# Recognition of NifT by a nanobody

The target is the bacterial nitrogen fixation protein NifT.

Target sequence: MANIIISQAADGGLTFYMPKKDLEEKVQSLEYTQAEKWGGELKLASGQSYYIDPIIKPQLPKSLRARRMD

Starting nanobody, numbered sequentially rather than by an antibody scheme: ELQLVESGGGLVQAGGSLTVSCAASGRTSSIYRMGWSRQAPGKERELVAGIWNSGLTFYADTVKGRFTISRDNAKNTLYLQMNSLKPEDTAMYYCAAAANDRSGRPVRYWGQGTQVTVSG

Backbone model:
Amino acid sequence: MANIIISQAADGGLTFYMPKKDLEEKVQSLEYTQAEKWGGELKLASGQSYYIDPIIKPQLPKSLRARRMD
Amino acid sequence: ELQLVESGGGLVQAGGSLTVSCAASGRTSSIYRMGWSRQAPGKERELVAGIWNSGLTFYADTVKGRFTISRDNAKNTLYLQMNSLKPEDTAMYYCAAAANDRSGRPVRYWGQGTQVTVSG
């Protein structure tokens, strides 16, 4: 599990930040984007994926727990 | 173009306090996050603290409870209040800003740094 921060970019997309690695990337896609179900598989533009247990859509930016997917 | 200029570094005794500042100018409306990193001689640069436009903050474990990051949005100025300073806090402190380019990609900008030296 890793701590990440998801923020909303000016173009309406999402930005991923992982403080432990000082890693900052554009989110390519998020599996669930609905108000009552938000999260799931998060794919970075680099090709790396993470998983966020689905939650009610939070106010962004938000600190979250994510697990790296292989 | 975005420019960042740090100030306020100096020599301070262990246990003391110091505030460093970072003035942002240029295309400041595209900034979504600012922060501080530091680099001691012979060491890798390390993240110290960050702050998002919403006021959400992050601190490295080594500075939690001692350092406070804050931002004056009207002045586009970032601050780092450093309390209970230790010799291990001696480093060049760099201001950073993250902004989105026109494709929504994060782009990071850095200042020139301000030296903080903690003696004793």

Every structure and effect on binding below is a computed prediction, presumably a reasonable guess but not a measurement.

## CDR3 and CDR2 at target A9 and P61

The first replacement is N100H in CDR3, where the binder's asparagine rests against target A9 and hydrogen bonds to the backbone of target A10. The N100H variant is predicted to bind better than the starting design. Histidine stays against A9 and hydrogen bonds to target T15 instead, so its compact polar ring may suit the space between them. N100H is carried forward in the best design so far.

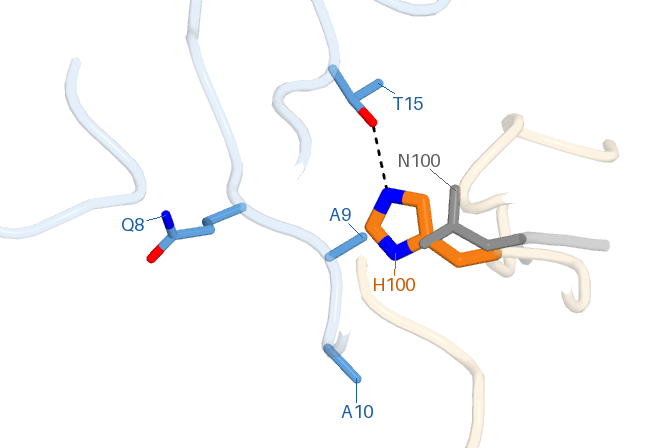
N100H beside target Q8, A9, A10 and T15, with the old side chain in gray, the new one in orange and target residues in blue. The close-ups each come from a single predicted structure, whose polar contacts are dashed; a bond that most other predictions lack is treated as absent in the text.

S54H changes a CDR2 serine that lies against target P61. With S54H, the modelled binder holds the target about as firmly as the best design so far. Histidine also meets P61 and finds no further partner, so the extra bulk apparently adds little. Serine stays.

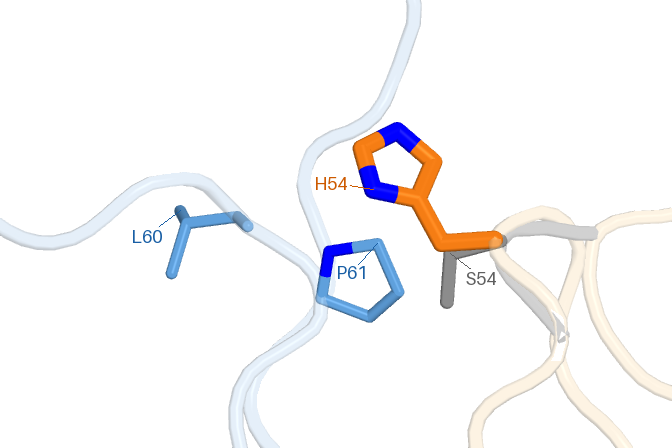
S54H near target L60 and P61.

## CDR3 and CDR1 along the target's E24 strand

A98K replaces a CDR3 alanine that only grazes target E24. This variant is expected to show weaker binding than the best design so far. Lysine forms a salt bridge with E24, but the binder shifts. Its H100 moves from target A9 to A10, its Y32 leaves target T15, and its W52 loses a hydrogen bond to target S7. The new charge pair probably does not repay the cost of fitting in a long side chain.

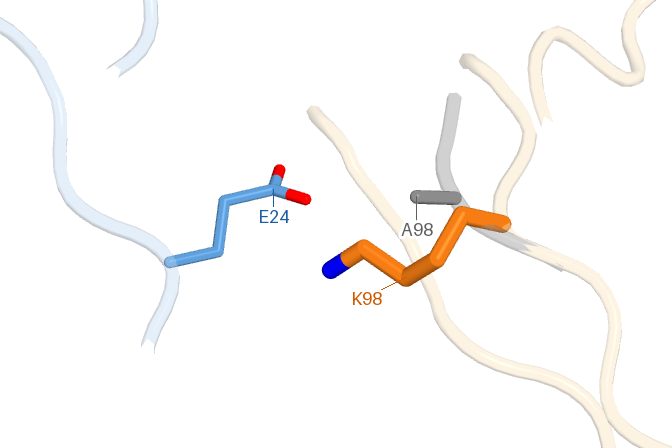
A98K with target E24.

S103D alters a CDR3 residue whose backbone hydrogen bonds to target K26. Set against the best design so far, the variant is indistinguishable in predicted binding. The backbone bond persists, and aspartate makes no salt bridge with the lysine. A main-chain contact plausibly depends little on the side chain, and serine is retained.

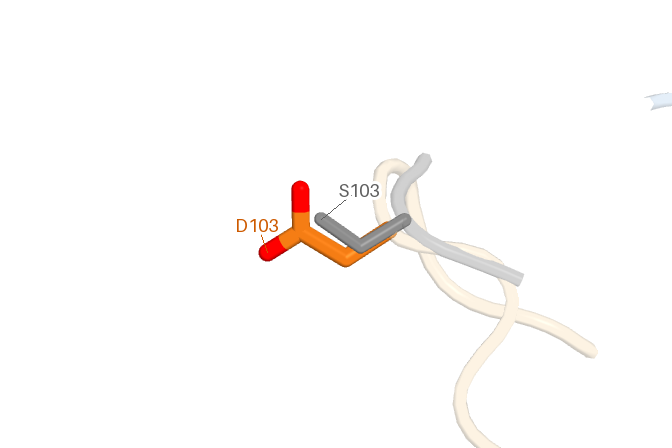
S103D, with no target residue close enough to be drawn.

A98H returns to the binder alanine at the fringe of target E24. The computed comparison with the best design so far comes out far worse. Histidine makes hardly any contact with E24, while binder Y32 and H100 lose their contacts with target T15 and binder W52 loses its bond to target S7. Together with A98K, this suggests that position 98 has little spare room, and alanine remains.

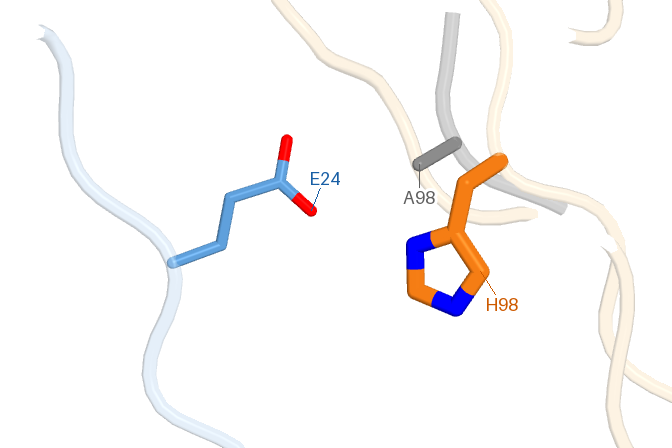
A98H with target E24.

Y32T replaces a CDR1 tyrosine that lies across target S7 and T15 and hydrogen bonds to target E24. Predicted affinity following Y32T turns out much lower than that of the best design so far. Threonine has no lasting contact with the target, and the bond from binder W52 to S7 disappears. It is probably too short to deliver its hydroxyl to E24, so tyrosine is kept.

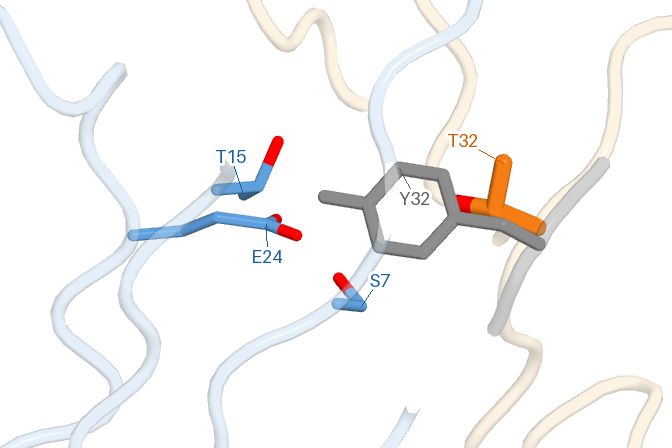
Y32T among target S7, T15 and E24.

## Side chains facing target A9 and I5

H100Y exchanges the binder histidine that touches target A9 and hydrogen bonds to target T15. The H100Y variant is predicted to bind worse than the best design so far. Tyrosine makes the same contacts, so these do not explain the difference. Histidine stays.

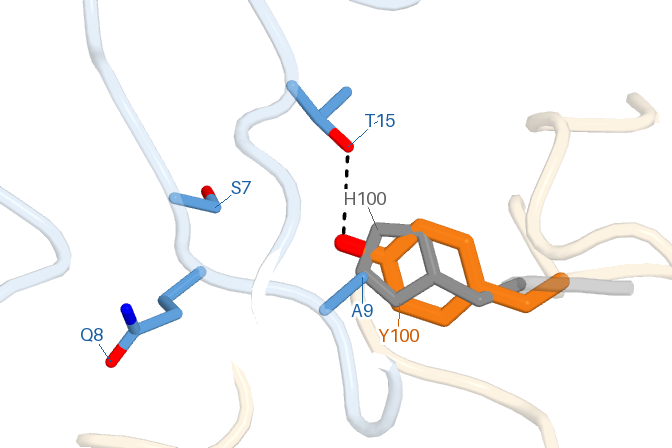
H100Y beside target S7, Q8, A9 and T15.

L56Y changes a CDR2 leucine seated on target I5 and P61. With L56Y, the modelled binder holds the target less firmly than the best design so far. Tyrosine keeps that seat and adds a hydrogen bond to the backbone of target S63. Binder Y32 gains packing against target E24, but binder W52 loses its bond to target S7. The larger ring may disturb its neighbours more than the added bond is worth, and leucine is retained.

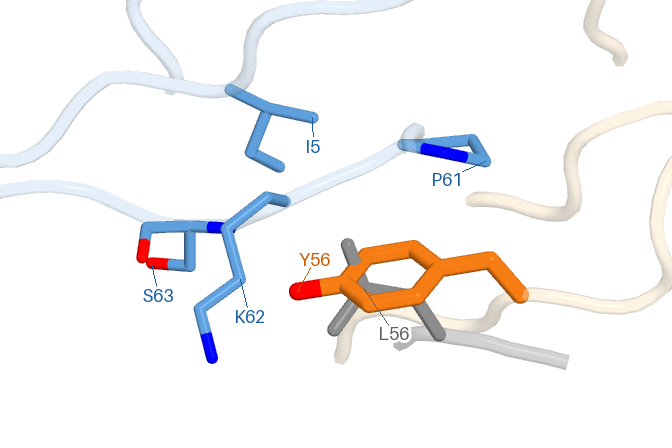
L56Y with target I5, P61, K62 and S63.

## CDR3 over target T15 and E24 to K26

One variant combines A98R, H100Y and P106S. Binder A98 grazes target E24, H100 meets target A9 and T15, and P106 nestles against target T15, E24, E25 and K26. The combination is expected to show much weaker binding than the best design so far. R98 scarcely reaches E24, Y100 lies against target A10, and S106 trades the proline's broad contact for a hydrogen bond to E24. Binder R108 loses its salt bridge to E24, Y32 leaves T15, and W52 loses its bond to target S7. This variant alone cannot apportion the blame, and none of its replacements is kept.

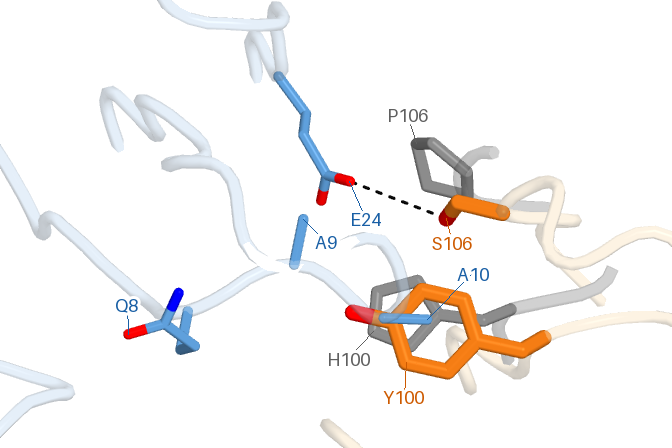
H100Y and P106S near target Q8, A9, A10 and E24, with the old binder laid onto the new pose.

P106S alone replaces the proline that spans target T15 and E24 to K26. Set against the best design so far, its computed binding is far inferior. Serine only brushes E24, and the contacts of binder Y32 with T15 and binder H100 with target A9 go, as does the bond from binder W52 to target S7. This replacement is thus enough for a large predicted loss. Proline likely supplies both a close-fitting surface and a constraint on the loop's shape.

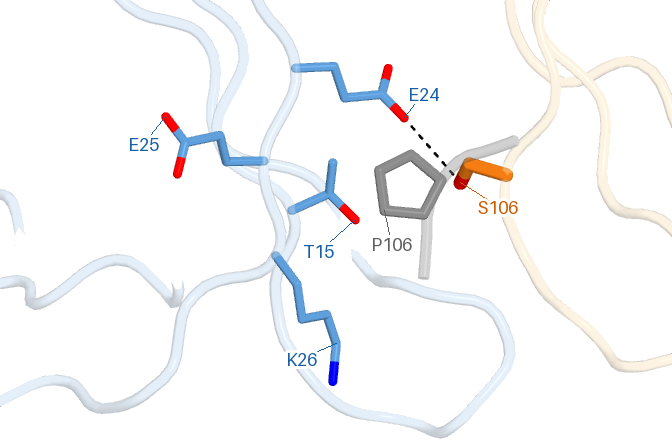
P106S against target T15, E24, E25 and K26.

P106Q puts a longer polar side chain on the same patch of the target. Compared with the best design so far, the prediction is far worse. Glutamine touches and hydrogen bonds to target T15 but leaves target E24 to K26. Binder Y32 and H100 lose their T15 contacts and settle against target E24 and A10 respectively, while binder W52 loses its bond to target S7. Neither polar side chain seems able to stand in for the rigid ring, so proline remains.

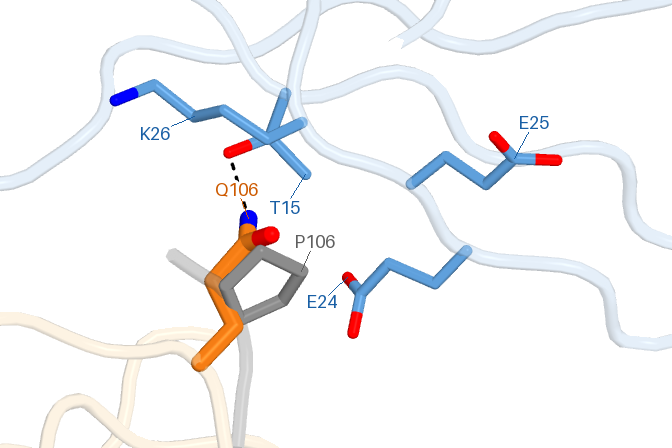
P106Q against target T15, E24, E25 and K26.

## Around target Y17 and the acidic D22 and E24

Y32I, R33G and S54N are made together. Binder Y32 contacts target S7, T15 and E24, R33 lies on target Y17 and forms a salt bridge with E24, and S54 touches target P61. Predicted affinity following these replacements turns out far lower than that of the best design so far. The binder cannot be placed reliably on the target, so its new contacts are unknown. Removing the CDR1 partners of E24 is a plausible cause, though the separate effects are unresolved. The variant is set aside.

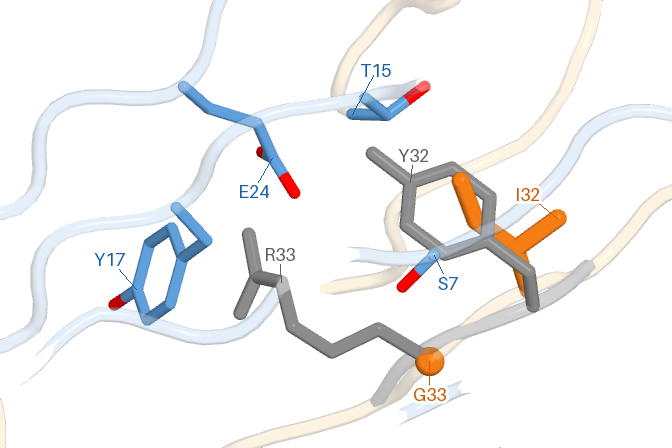
Y32I and R33G near target S7, T15, Y17 and E24, with the variant laid onto the earlier design's pose.

W52Y changes the CDR2 tryptophan that covers target I5, Y17 and P61 and hydrogen bonds to target S7. The W52Y variant is predicted to bind better than the best design so far. Tyrosine retains I5 and P61 but gives up Y17 and the S7 bond. Binder F58 now reaches I5, and binder Y32 leaves target T15. The smaller ring may let CDR2 settle more closely around I5. The S7 bond and the Y32 contact with T15, lost in several earlier variants, therefore appear dispensable in themselves. W52Y is carried forward with N100H.

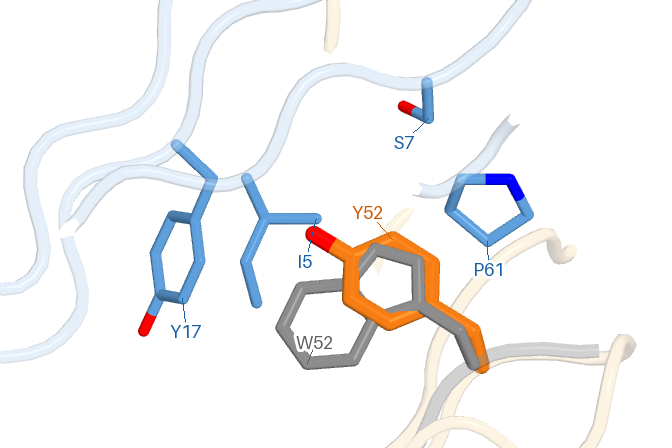
W52Y among target I5, S7, Y17 and P61.

R108L replaces the CDR3 arginine that forms salt bridges with target D22 and E24. With R108L, the modelled binder holds the target much less firmly than the best design so far. Leucine finds no stable partner. Binder S103 loses its backbone bond to target K26 and P106 leaves target T15, although H100 gains contact with target A10. The arginine's charge and reach probably anchor this part of the loop, and it stays.

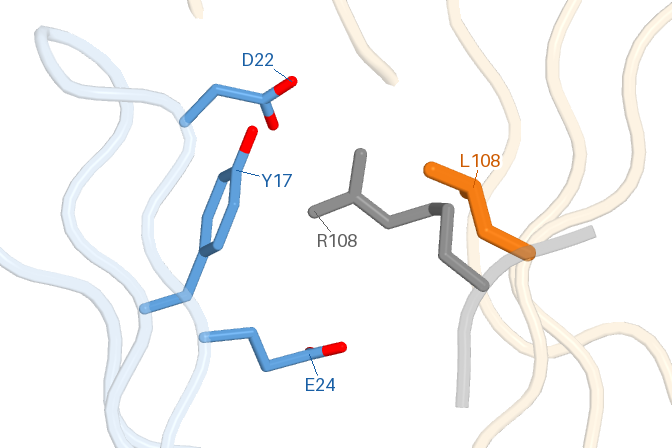
R108L near target Y17, D22 and E24.

Another variant joins N53V and F58H in CDR2 with A99V in CDR3. Binder F58 rests on target I5, Y17 and P19, whereas N53 and A99 have no persistent contact with the target. The variant is expected to show stronger binding than the best design so far. Histidine meets the same residues as phenylalanine, and neither valine engages the target steadily, so the contacts do not explain the gain. The valines might support the loop shapes, but no single replacement can be credited. All three are carried forward.

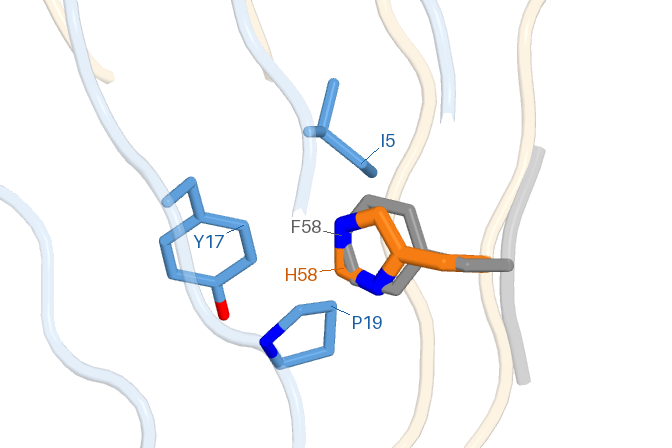
F58H with target I5, Y17 and P19.

R33I changes the CDR1 arginine that lies on target Y17 and pairs with target E24. Set against the best design so far, the variant is far inferior in predicted binding. Isoleucine leaves Y17 and only skims E24, and binder P106 loses contact with target K26. A short, branched hydrocarbon presumably cannot replace a side chain that offers both length and positive charge. Arginine is kept.

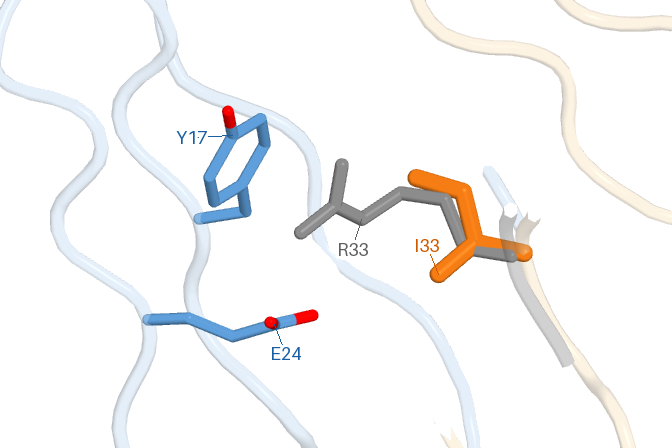
R33I beside target Y17 and E24.

## The interface as a whole

The best design overall carries W52Y, N53V, F58H, A99V and N100H. It is predicted to bind far better than the starting nanobody, and its interface is modelled with confidence.

Final sequence: ELQLVESGGGLVQAGGSLTVSCAASGRTSSIYRMGWSRQAPGKERELVAGIYVSGLTHYADTVKGRFTISRDNAKNTLYLQMNSLKPEDTAMYYCAAAVHDRSGRPVRYWGQGTQVTVSG

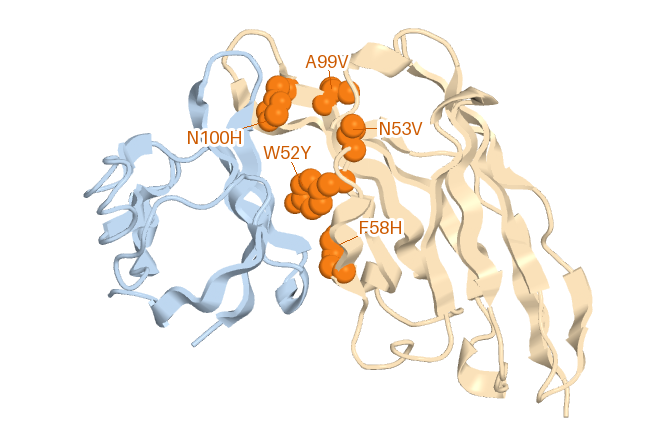
The whole final complex, with the target in pale blue, the binder in pale orange and the side chains that differ from the start as orange spheres.

Against NifT, the predictions favor a binder that surrounds target E24. Binder R33 and R108 supply positive charge, with R33 also lying on target Y17 and R108 reaching target D22. Binder Y32 adds a hydrogen bond from a long aromatic side chain, and P106 fits its ring against target T15 and E24 to K26. Every replacement tried at these positions brings a large predicted loss.

Around target I5, P19 and P61, the predictions favor tyrosine over tryptophan at binder position 52 and leucine over tyrosine at 56. Histidine at 58 is favored as part of a set with valines at 53 and 99. Histidine is the best residue tried at 100, facing target A9 and T15, while positions 54 and 103 tolerate the replacements tried without benefit.

The predictions weigh against enlarging binder A98, removing either arginine, shortening Y32 or trading P106 for a flexible polar residue. They also give no advantage to a new salt bridge or hydrogen bond that comes at the expense of the surrounding fit.